# Editing a minibinder against a HigA family antidote protein

The target is an addiction module antidote protein of the HigA family from Cellulomonas, or possibly one domain of it. The binder is a helical minibinder of 83 residues.

Target sequence: MDETLYPPVHPGEILRDEFLTPLGISAYRLAQATGLSQTHLGQILRGRRSITPHAALRLSKALGLSERYWLTAQNGYDIEVERSRDAAALAEVTVLVGAA

Starting binder: MLERLREVLREEPLREYLEGFKHPRVRDKVLRKEGLEKALRFLAQIAGSGSARRFLREVYEALKSGKISLEEVREVFREVVRE

Structure prediction before any mutation:
Amino acid sequence: MDETLYPPVHPGEILRDEFLTPLGISAYRLAQATGLSQTHLGQILRGRRSITPHAALRLSKALGLSERYWLTAQNGYDIEVERSRDAAALAEVTVLVGAA
Amino acid sequence: MLERLREVLREEPLREYLEGFKHPRVRDKVLRKEGLEKALRFLAQIAGSGSARRFLREVYEALKSGKISLEEVREVFREVVRE
Repeated sequence: MDETLYPPVHPGEILRDEFLTPLGISAYRLAQATGLSQTHLGQILRGRRSITPHAALRLSKALGLSERYWLTAQNGYDIEVERSRDAAALAEVTVLVGAA
Repeated sequence: MLERLREVLREEPLREYLEGFKHPRVRDKVLRKEGLEKALRFLAQIAGSGSARRFLREVYEALKSGKISLEEVREVFREVVRE
């Protein structure tokens, strides 16, 4: 089944559009609260940089979210990108543990 | 469709993601048409099973095509986000 019809949504887009914008939190204010540099945070918000565990824990705490929130978001994105890029190669992976 | 949607949205990790929407200003943004469409795409991306992912994409397509109404989907999201 071809699942590339649904372009992946970067977690930085979610952070920007669904949290910062409606909450009225500037990137500058978020950088100050989290200790992340404005450059680092700007790259995340533009979808150009992954949310590492270091950034994720800080972002989650600053926004009052569970500590896994941004890691789950990033993980889902990374999986979707990999599935879209490499579906044929994944289909060739040998199943070693399964119902026979 | 809508009953299955309620069930799927309460499964982890989707339940945890949706708790982030409980702030009123975040919730109100997400409940707009564009927010619901983006949420369905993103939730499919983080869904814990292939069947949940495929189902959420079905809901997204049904909403885009008008096979289900925006208000029906919004009400399901409102219920789950409210608790």

The target site includes an N-terminal loop (Tyr6 to Val9), an acidic patch (Glu13, Asp17, Glu18) beside nonpolar Ile14, Phe19, Pro22 and Leu23, and a mostly helical stretch from Leu63 to Arg83. All structures and binding outcomes here come from computation, and none has been measured. Each round edits the parent sequence, meaning the best design so far, initially the starting binder.

## Round 1

The binder receives arginine in place of Lys38, which lies against target Ile14 and forms salt bridges with the acidic patch. The edit is predicted to be neutral and is not kept. Arginine makes the same bridges, as suits another long cation, although binder Lys29 loses its bridge to target Glu18.

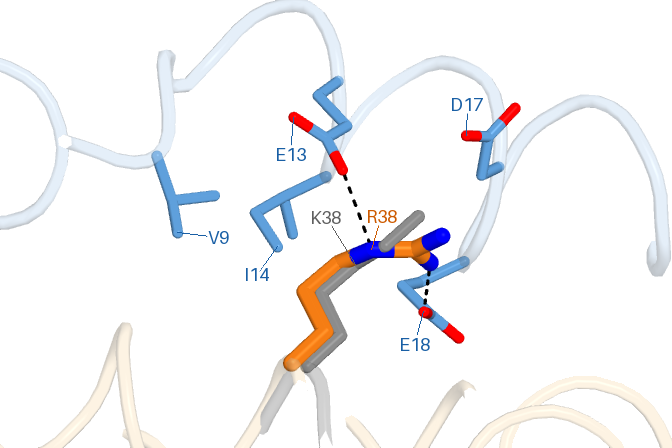
Arginine (orange) in place of binder Lys38 (gray), with target Val9, Glu13, Ile14, Asp17 and Glu18 (blue). In every panel, a dashed line is a polar contact in that particular model; the description keeps to bonds found in a majority of the models.

## Round 2

This round puts isoleucine in place of Phe21, glutamate in place of Lys38 and phenylalanine in place of Arg57. The original residues meet, respectively, target Phe19, the acidic patch, and target Glu3, Tyr6 and Glu80. The combination is predicted to be deleterious and is dropped. Isoleucine only grazes the target, glutamate faces like charges, and phenylalanine keeps Tyr6 but cannot form salt bridges. Poorer packing and electrostatics may both contribute.

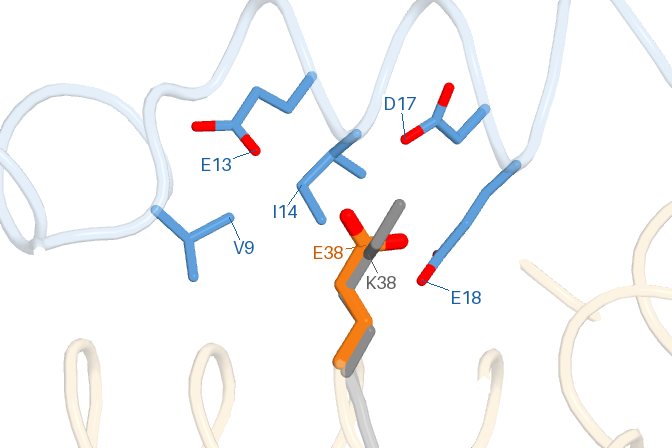
Glutamate in place of binder Lys38, with target Glu13, Asp17 and Glu18.

## Round 3

Arginine in place of Lys38 returns, with phenylalanine in place of Gln45 and lysine in place of Arg53. Gln45 hydrogen-bonds to the backbone of target Val9 and touches Pro8, Gly76 and Glu80, while Arg53 pairs with target Glu3 and lies against Arg83. The predicted effect is strongly deleterious, so the parent sequence stands. Phenylalanine loses the backbone bond, lysine pairs with target Glu80, and the new arginine bridges only to Glu18. The missing hydrogen bond is a plausible cause, though not an isolated one.

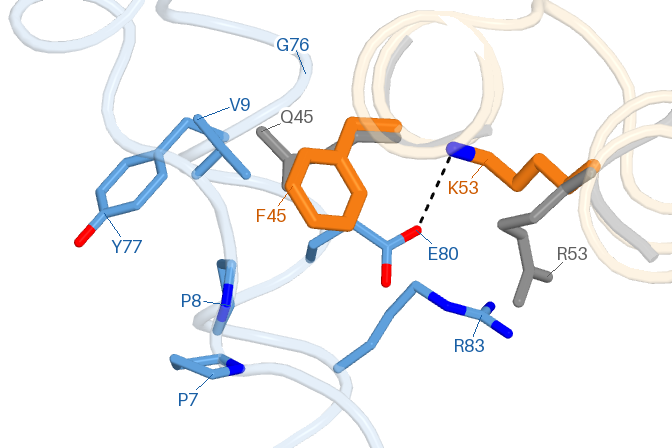
Phenylalanine and lysine in place of binder Gln45 and Arg53, with target Pro8, Val9, Glu80 and Arg83.

## Round 4

The edits are phenylalanine in place of Gly20, tryptophan in place of Arg25 and tyrosine in place of Gln45. Gly20 skims target Phe19, Leu65 and Tyr69, Arg25 rests on target Pro22, and Gln45 bonds to target Val9. Together they are predicted to be strongly deleterious and are discarded. The binder cannot be placed reliably, so its contacts are unknown. The added rings may be too bulky.

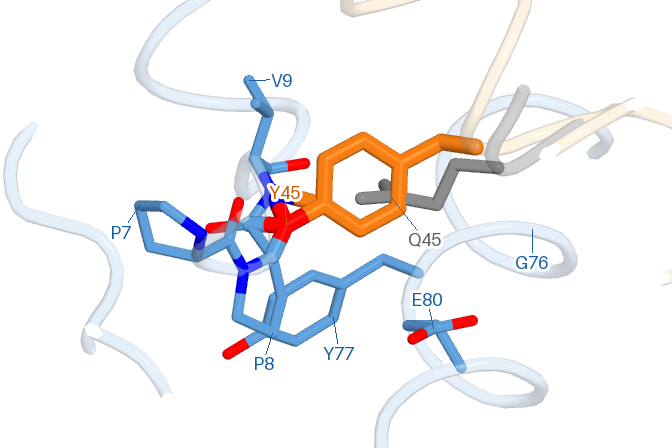
Tyrosine in place of binder Gln45, with target Pro8, Val9, Gly76 and Glu80.

## Round 5

The binder takes phenylalanine in place of Val26, which sits against target Phe19 and Leu23. This edit is predicted to be strongly deleterious and is rejected. The ring keeps Phe19 but exchanges Leu23 for Glu18 and Pro22, and binder Lys29 and Lys38 lose their bridges to Glu18. It probably crowds a space suited to a small side chain.

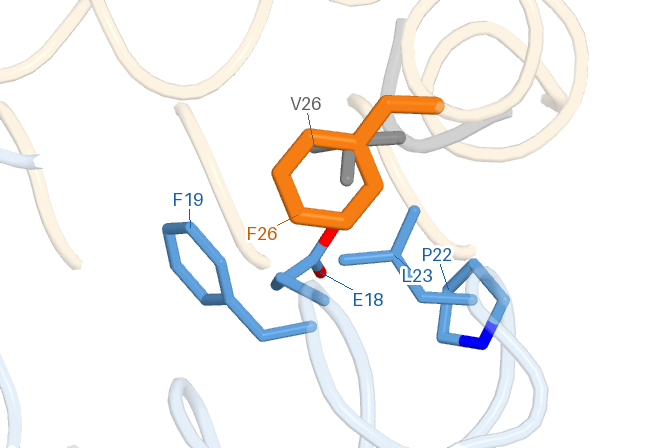
Phenylalanine in place of binder Val26, with target Glu18, Phe19, Pro22 and Leu23.

## Round 6

Phenylalanine goes in place of Lys38, the binder's partner for the acidic patch. The prediction is neutral, leaving the parent sequence unchanged. The ring lies against target Val9, Ile14 and Glu18, so nonpolar packing may offset the lost salt bridges.

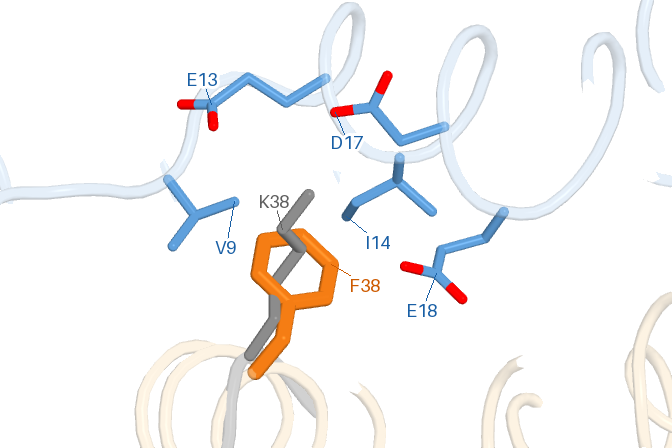
Phenylalanine in place of binder Lys38, with target Val9, Ile14 and Glu18.

## Round 7

This variant has lysine in place of Arg57, phenylalanine in place of Tyr60 and proline in place of Glu61. Each original residue touches target Tyr6, Glu61 with a hydrogen bond, and Arg57 also bridges to target Glu3 and Glu80. The set is predicted to be neutral and is not retained. Lysine keeps the Glu80 bridge and phenylalanine stays on Tyr6, which proline hardly reaches. The hydrogen bond and the Glu3 bridge appear dispensable.

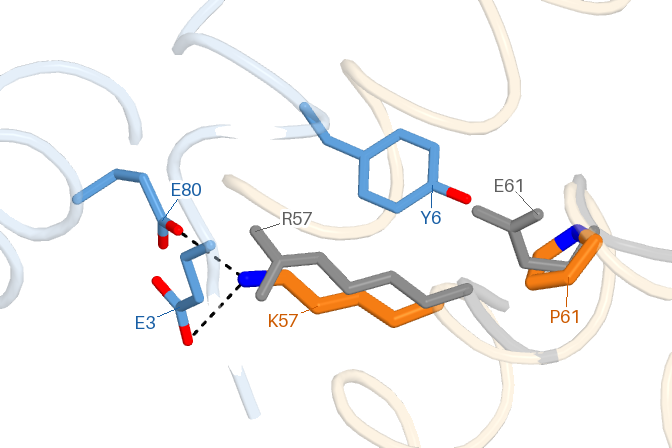
Lysine and proline in place of binder Arg57 and Glu61, with target Glu3, Tyr6 and Glu80.

## Round 8

The edit is arginine in place of Lys29, which pairs with target Glu18 and touches Pro22. It is predicted to be neutral, and the parent sequence stays. Arginine touches both residues and trades the salt bridge for a hydrogen bond to the backbone of target Asp17, apparently an even exchange.

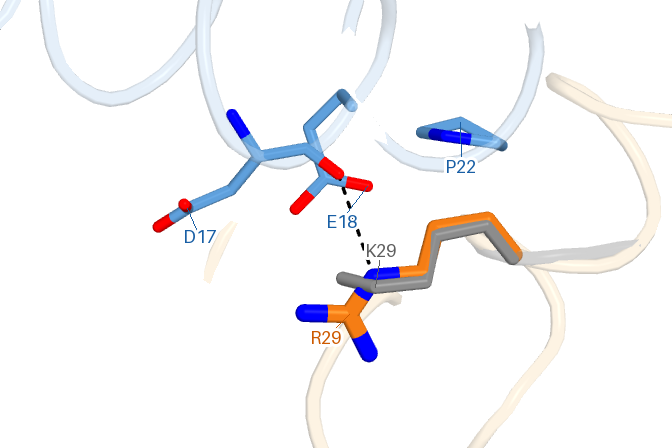
Arginine in place of binder Lys29, with target Asp17, Glu18 and Pro22.

## Round 9

The binder carries glutamine in place of Glu16, leucine in place of Gly20 and asparagine in place of Gln45. Glu16 hydrogen-bonds to target Ser66, Gly20 lies near target Phe19, and Gln45 spans target Val9 and Gly76. Predicted to be deleterious, the set is dropped. Glutamine moves to target Tyr69 and Thr72, and leucine meets Phe19 as binder Phe21 leaves it. Asparagine keeps the Val9 backbone bond but loses Gly76. Either its shorter reach or the rearranged packing could be responsible.

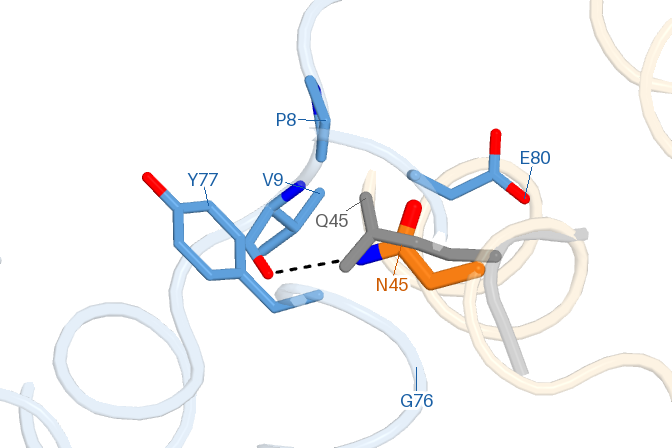
Asparagine in place of binder Gln45, with target Pro8, Val9, Gly76 and Glu80.

## Round 10

Arginine is tried in place of Val30, which only brushes target Glu18. The edit is predicted to be deleterious and is not kept. Arginine bridges to Glu18, hydrogen-bonds to target Tyr69 and touches Phe19, but binder Lys29 loses its Glu18 bridge and binder Phe21 leaves Phe19. The new contacts seem to come at the expense of existing ones.

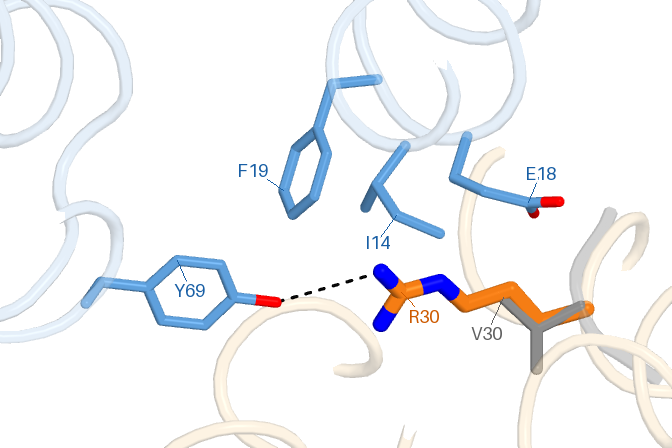
Arginine in place of binder Val30, with target Glu18, Phe19 and Tyr69.

## Round 11

This round puts tryptophan in place of Arg41, which touches target Val9 and hydrogen-bonds to the Pro7 backbone. With a neutral prediction, the parent sequence is unchanged. Tryptophan preserves that bond and lies against target Tyr6 and Pro7, suggesting that another hydrogen-bond donor can serve here.

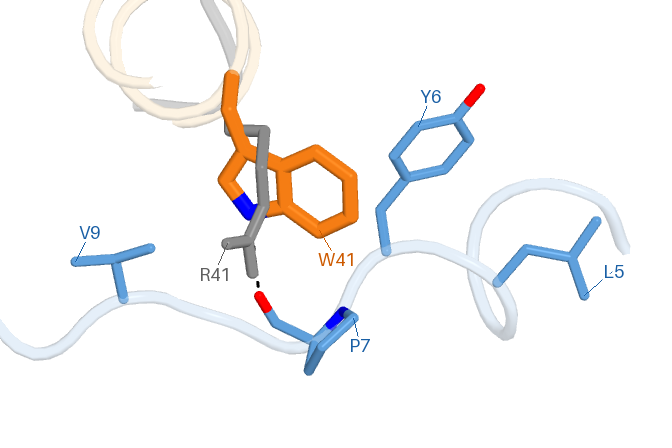
Tryptophan in place of binder Arg41, with target Tyr6, Pro7 and Val9.

## Round 12

The edits are aspartate in place of Lys29, tryptophan in place of Phe42 and phenylalanine in place of Ile46. Lys29 pairs with target Glu18, Phe42 sits among target Val9, Ile14 and Ala73, and Ile46 touches target Thr72. The combination is predicted to be deleterious and is set aside. Aspartate brings a like charge near Glu18, tryptophan loses Val9, and phenylalanine adds Ala73. Repulsion, excess bulk or both may explain the result.

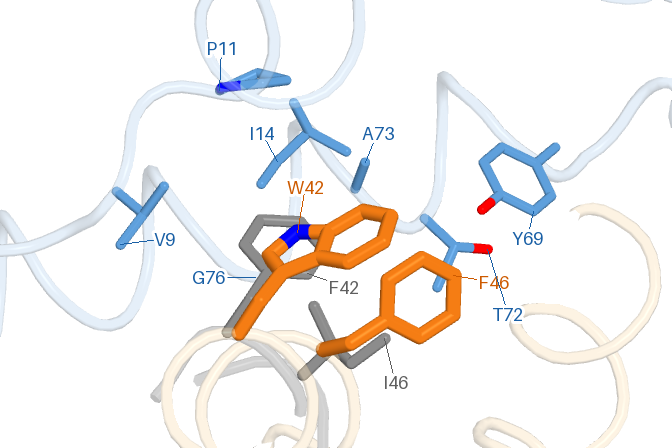
Tryptophan and phenylalanine in place of binder Phe42 and Ile46, with target Val9, Ile14, Thr72 and Ala73.

## Round 13

The binder receives leucine in place of Tyr60, which rests against target Tyr6. The edit is predicted to be beneficial, and the variant becomes the parent sequence. Leucine still touches Tyr6. Elsewhere, binder Glu16 gains contacts with target Arg68, Tyr69 and Thr72, while binder Tyr17 and Phe21 lose packing. The local contacts do not explain the gain.

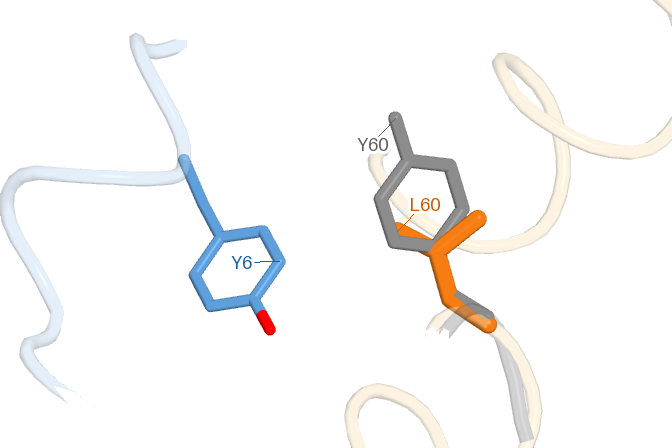
Leucine in place of binder Tyr60, with target Tyr6.

## Round 14

This round combines arginine in place of Lys38, tyrosine in place of Leu60 and phenylalanine in place of binder Leu63. In the parent sequence, Lys38 touches target Val9 and bridges to Glu13 and Asp17, Leu60 meets target Tyr6, and Leu63 has no stable target contact. The set is predicted to be beneficial and is carried forward. Arginine spans the whole acidic patch and touches target Val9 and Ile14, the restored tyrosine meets Tyr6, and phenylalanine makes no lasting contact. Only Phe63 distinguishes this binder from the neutral variant of round 1, so it may help indirectly, perhaps through packing within the binder.

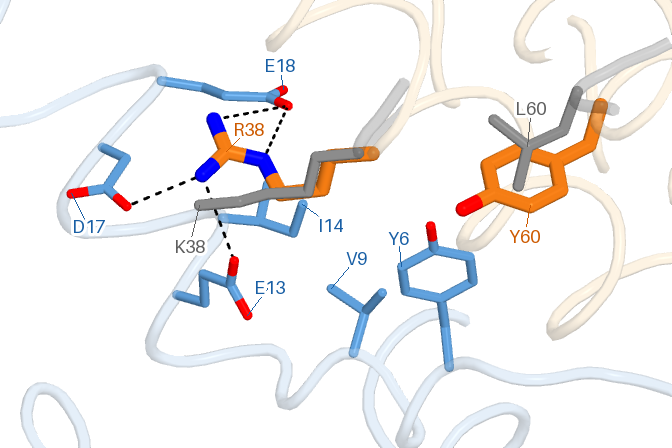
Arginine and tyrosine in place of binder Lys38 and Leu60, with target Tyr6, Glu13, Asp17 and Glu18.

## Round 15

The variant has isoleucine in place of both Glu16 and Arg57, and lysine in place of Arg74. Glu16 hydrogen-bonds to target Ser66 and Thr72, Arg57 bridges to target Glu80, and Arg74 has no regular target partner. The outcome is predicted to be neutral, and the edits are not adopted. Those polar links disappear, but binder Ile16 keeps the packing against target Arg68 and Tyr69, which may be sufficient there.

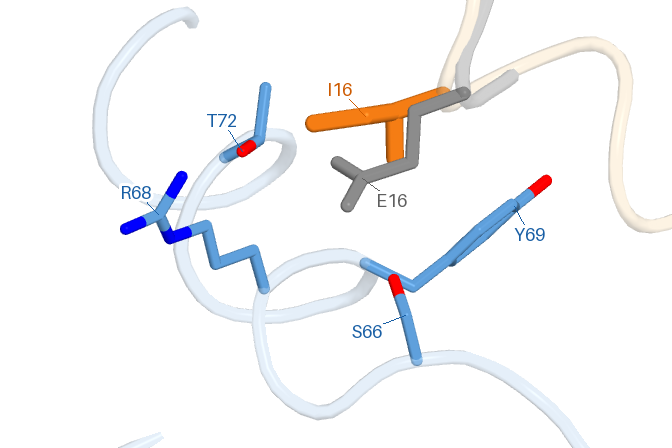
Isoleucine in place of binder Glu16, with target Ser66, Arg68, Tyr69 and Thr72.

## Round 16

The binder takes isoleucine in place of Val8, lysine in place of Phe42 and valine in place of Ile46. Val8 lacks a stable target contact, Phe42 covers target Val9, Ile14 and Ala73, and Ile46 meets target Thr72. The set is predicted to be strongly deleterious and is rejected. Lysine bridges to target Glu18 but loses Ala73, valine keeps Thr72, and isoleucine stays off the interface. Putting a charge on a nonpolar patch is the likeliest cause, although that edit is not tested alone.

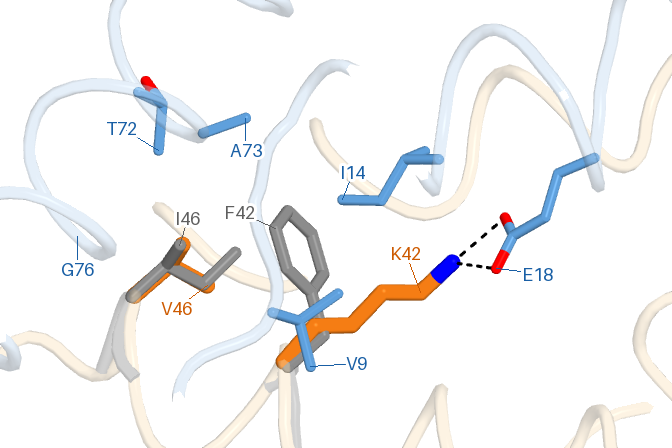
Lysine and valine in place of binder Phe42 and Ile46, with target Val9, Ile14, Glu18, Thr72 and Ala73.

## The resulting design

The best design comes from round 14 and differs from the start by arginine in place of Lys38 and phenylalanine in place of Leu63. It is predicted to be far better than the starting binder, with a confidently modelled interface.

Final binder: MLERLREVLREEPLREYLEGFKHPRVRDKVLRKEGLERALRFLAQIAGSGSARRFLREVYEAFKSGKISLEEVREVFREVVRE

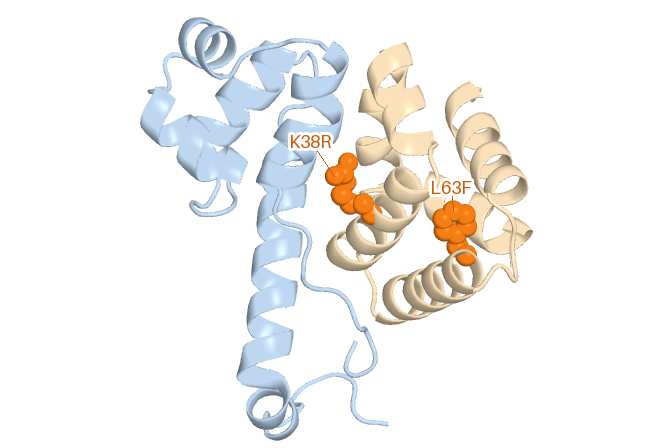
The final complex, with the target pale blue, the binder pale orange, and binder Arg38 and Phe63 as orange spheres.

## What the target wants from a binder

The predictions favor an interface centered on the binder helix spanning positions 38 to 46. Phe42 covers nonpolar target Val9, Ile14 and Ala73, Ile46 meets target Thr72, and Gln45 bonds to the target Val9 backbone while reaching Gly76, though support for these choices comes from combined edits. Position 41 accepts arginine or tryptophan as a donor to the target Pro7 backbone. Position 38 suits a long cation facing the acidic patch and tolerates phenylalanine.

Around this helix, the predictions favor a small nonpolar residue at binder position 26, lysine or arginine at 29, a ring or leucine at 60 against target Tyr6, and phenylalanine at 63 alongside Arg38. Polar contacts from binder positions 16, 57 and 61 appear replaceable. The predictions disfavor an aromatic ring at 26 and arginine at 30 and, less certainly, acids at 29 or 38, charge or added bulk at 42, and aromatic or shorter side chains at 45.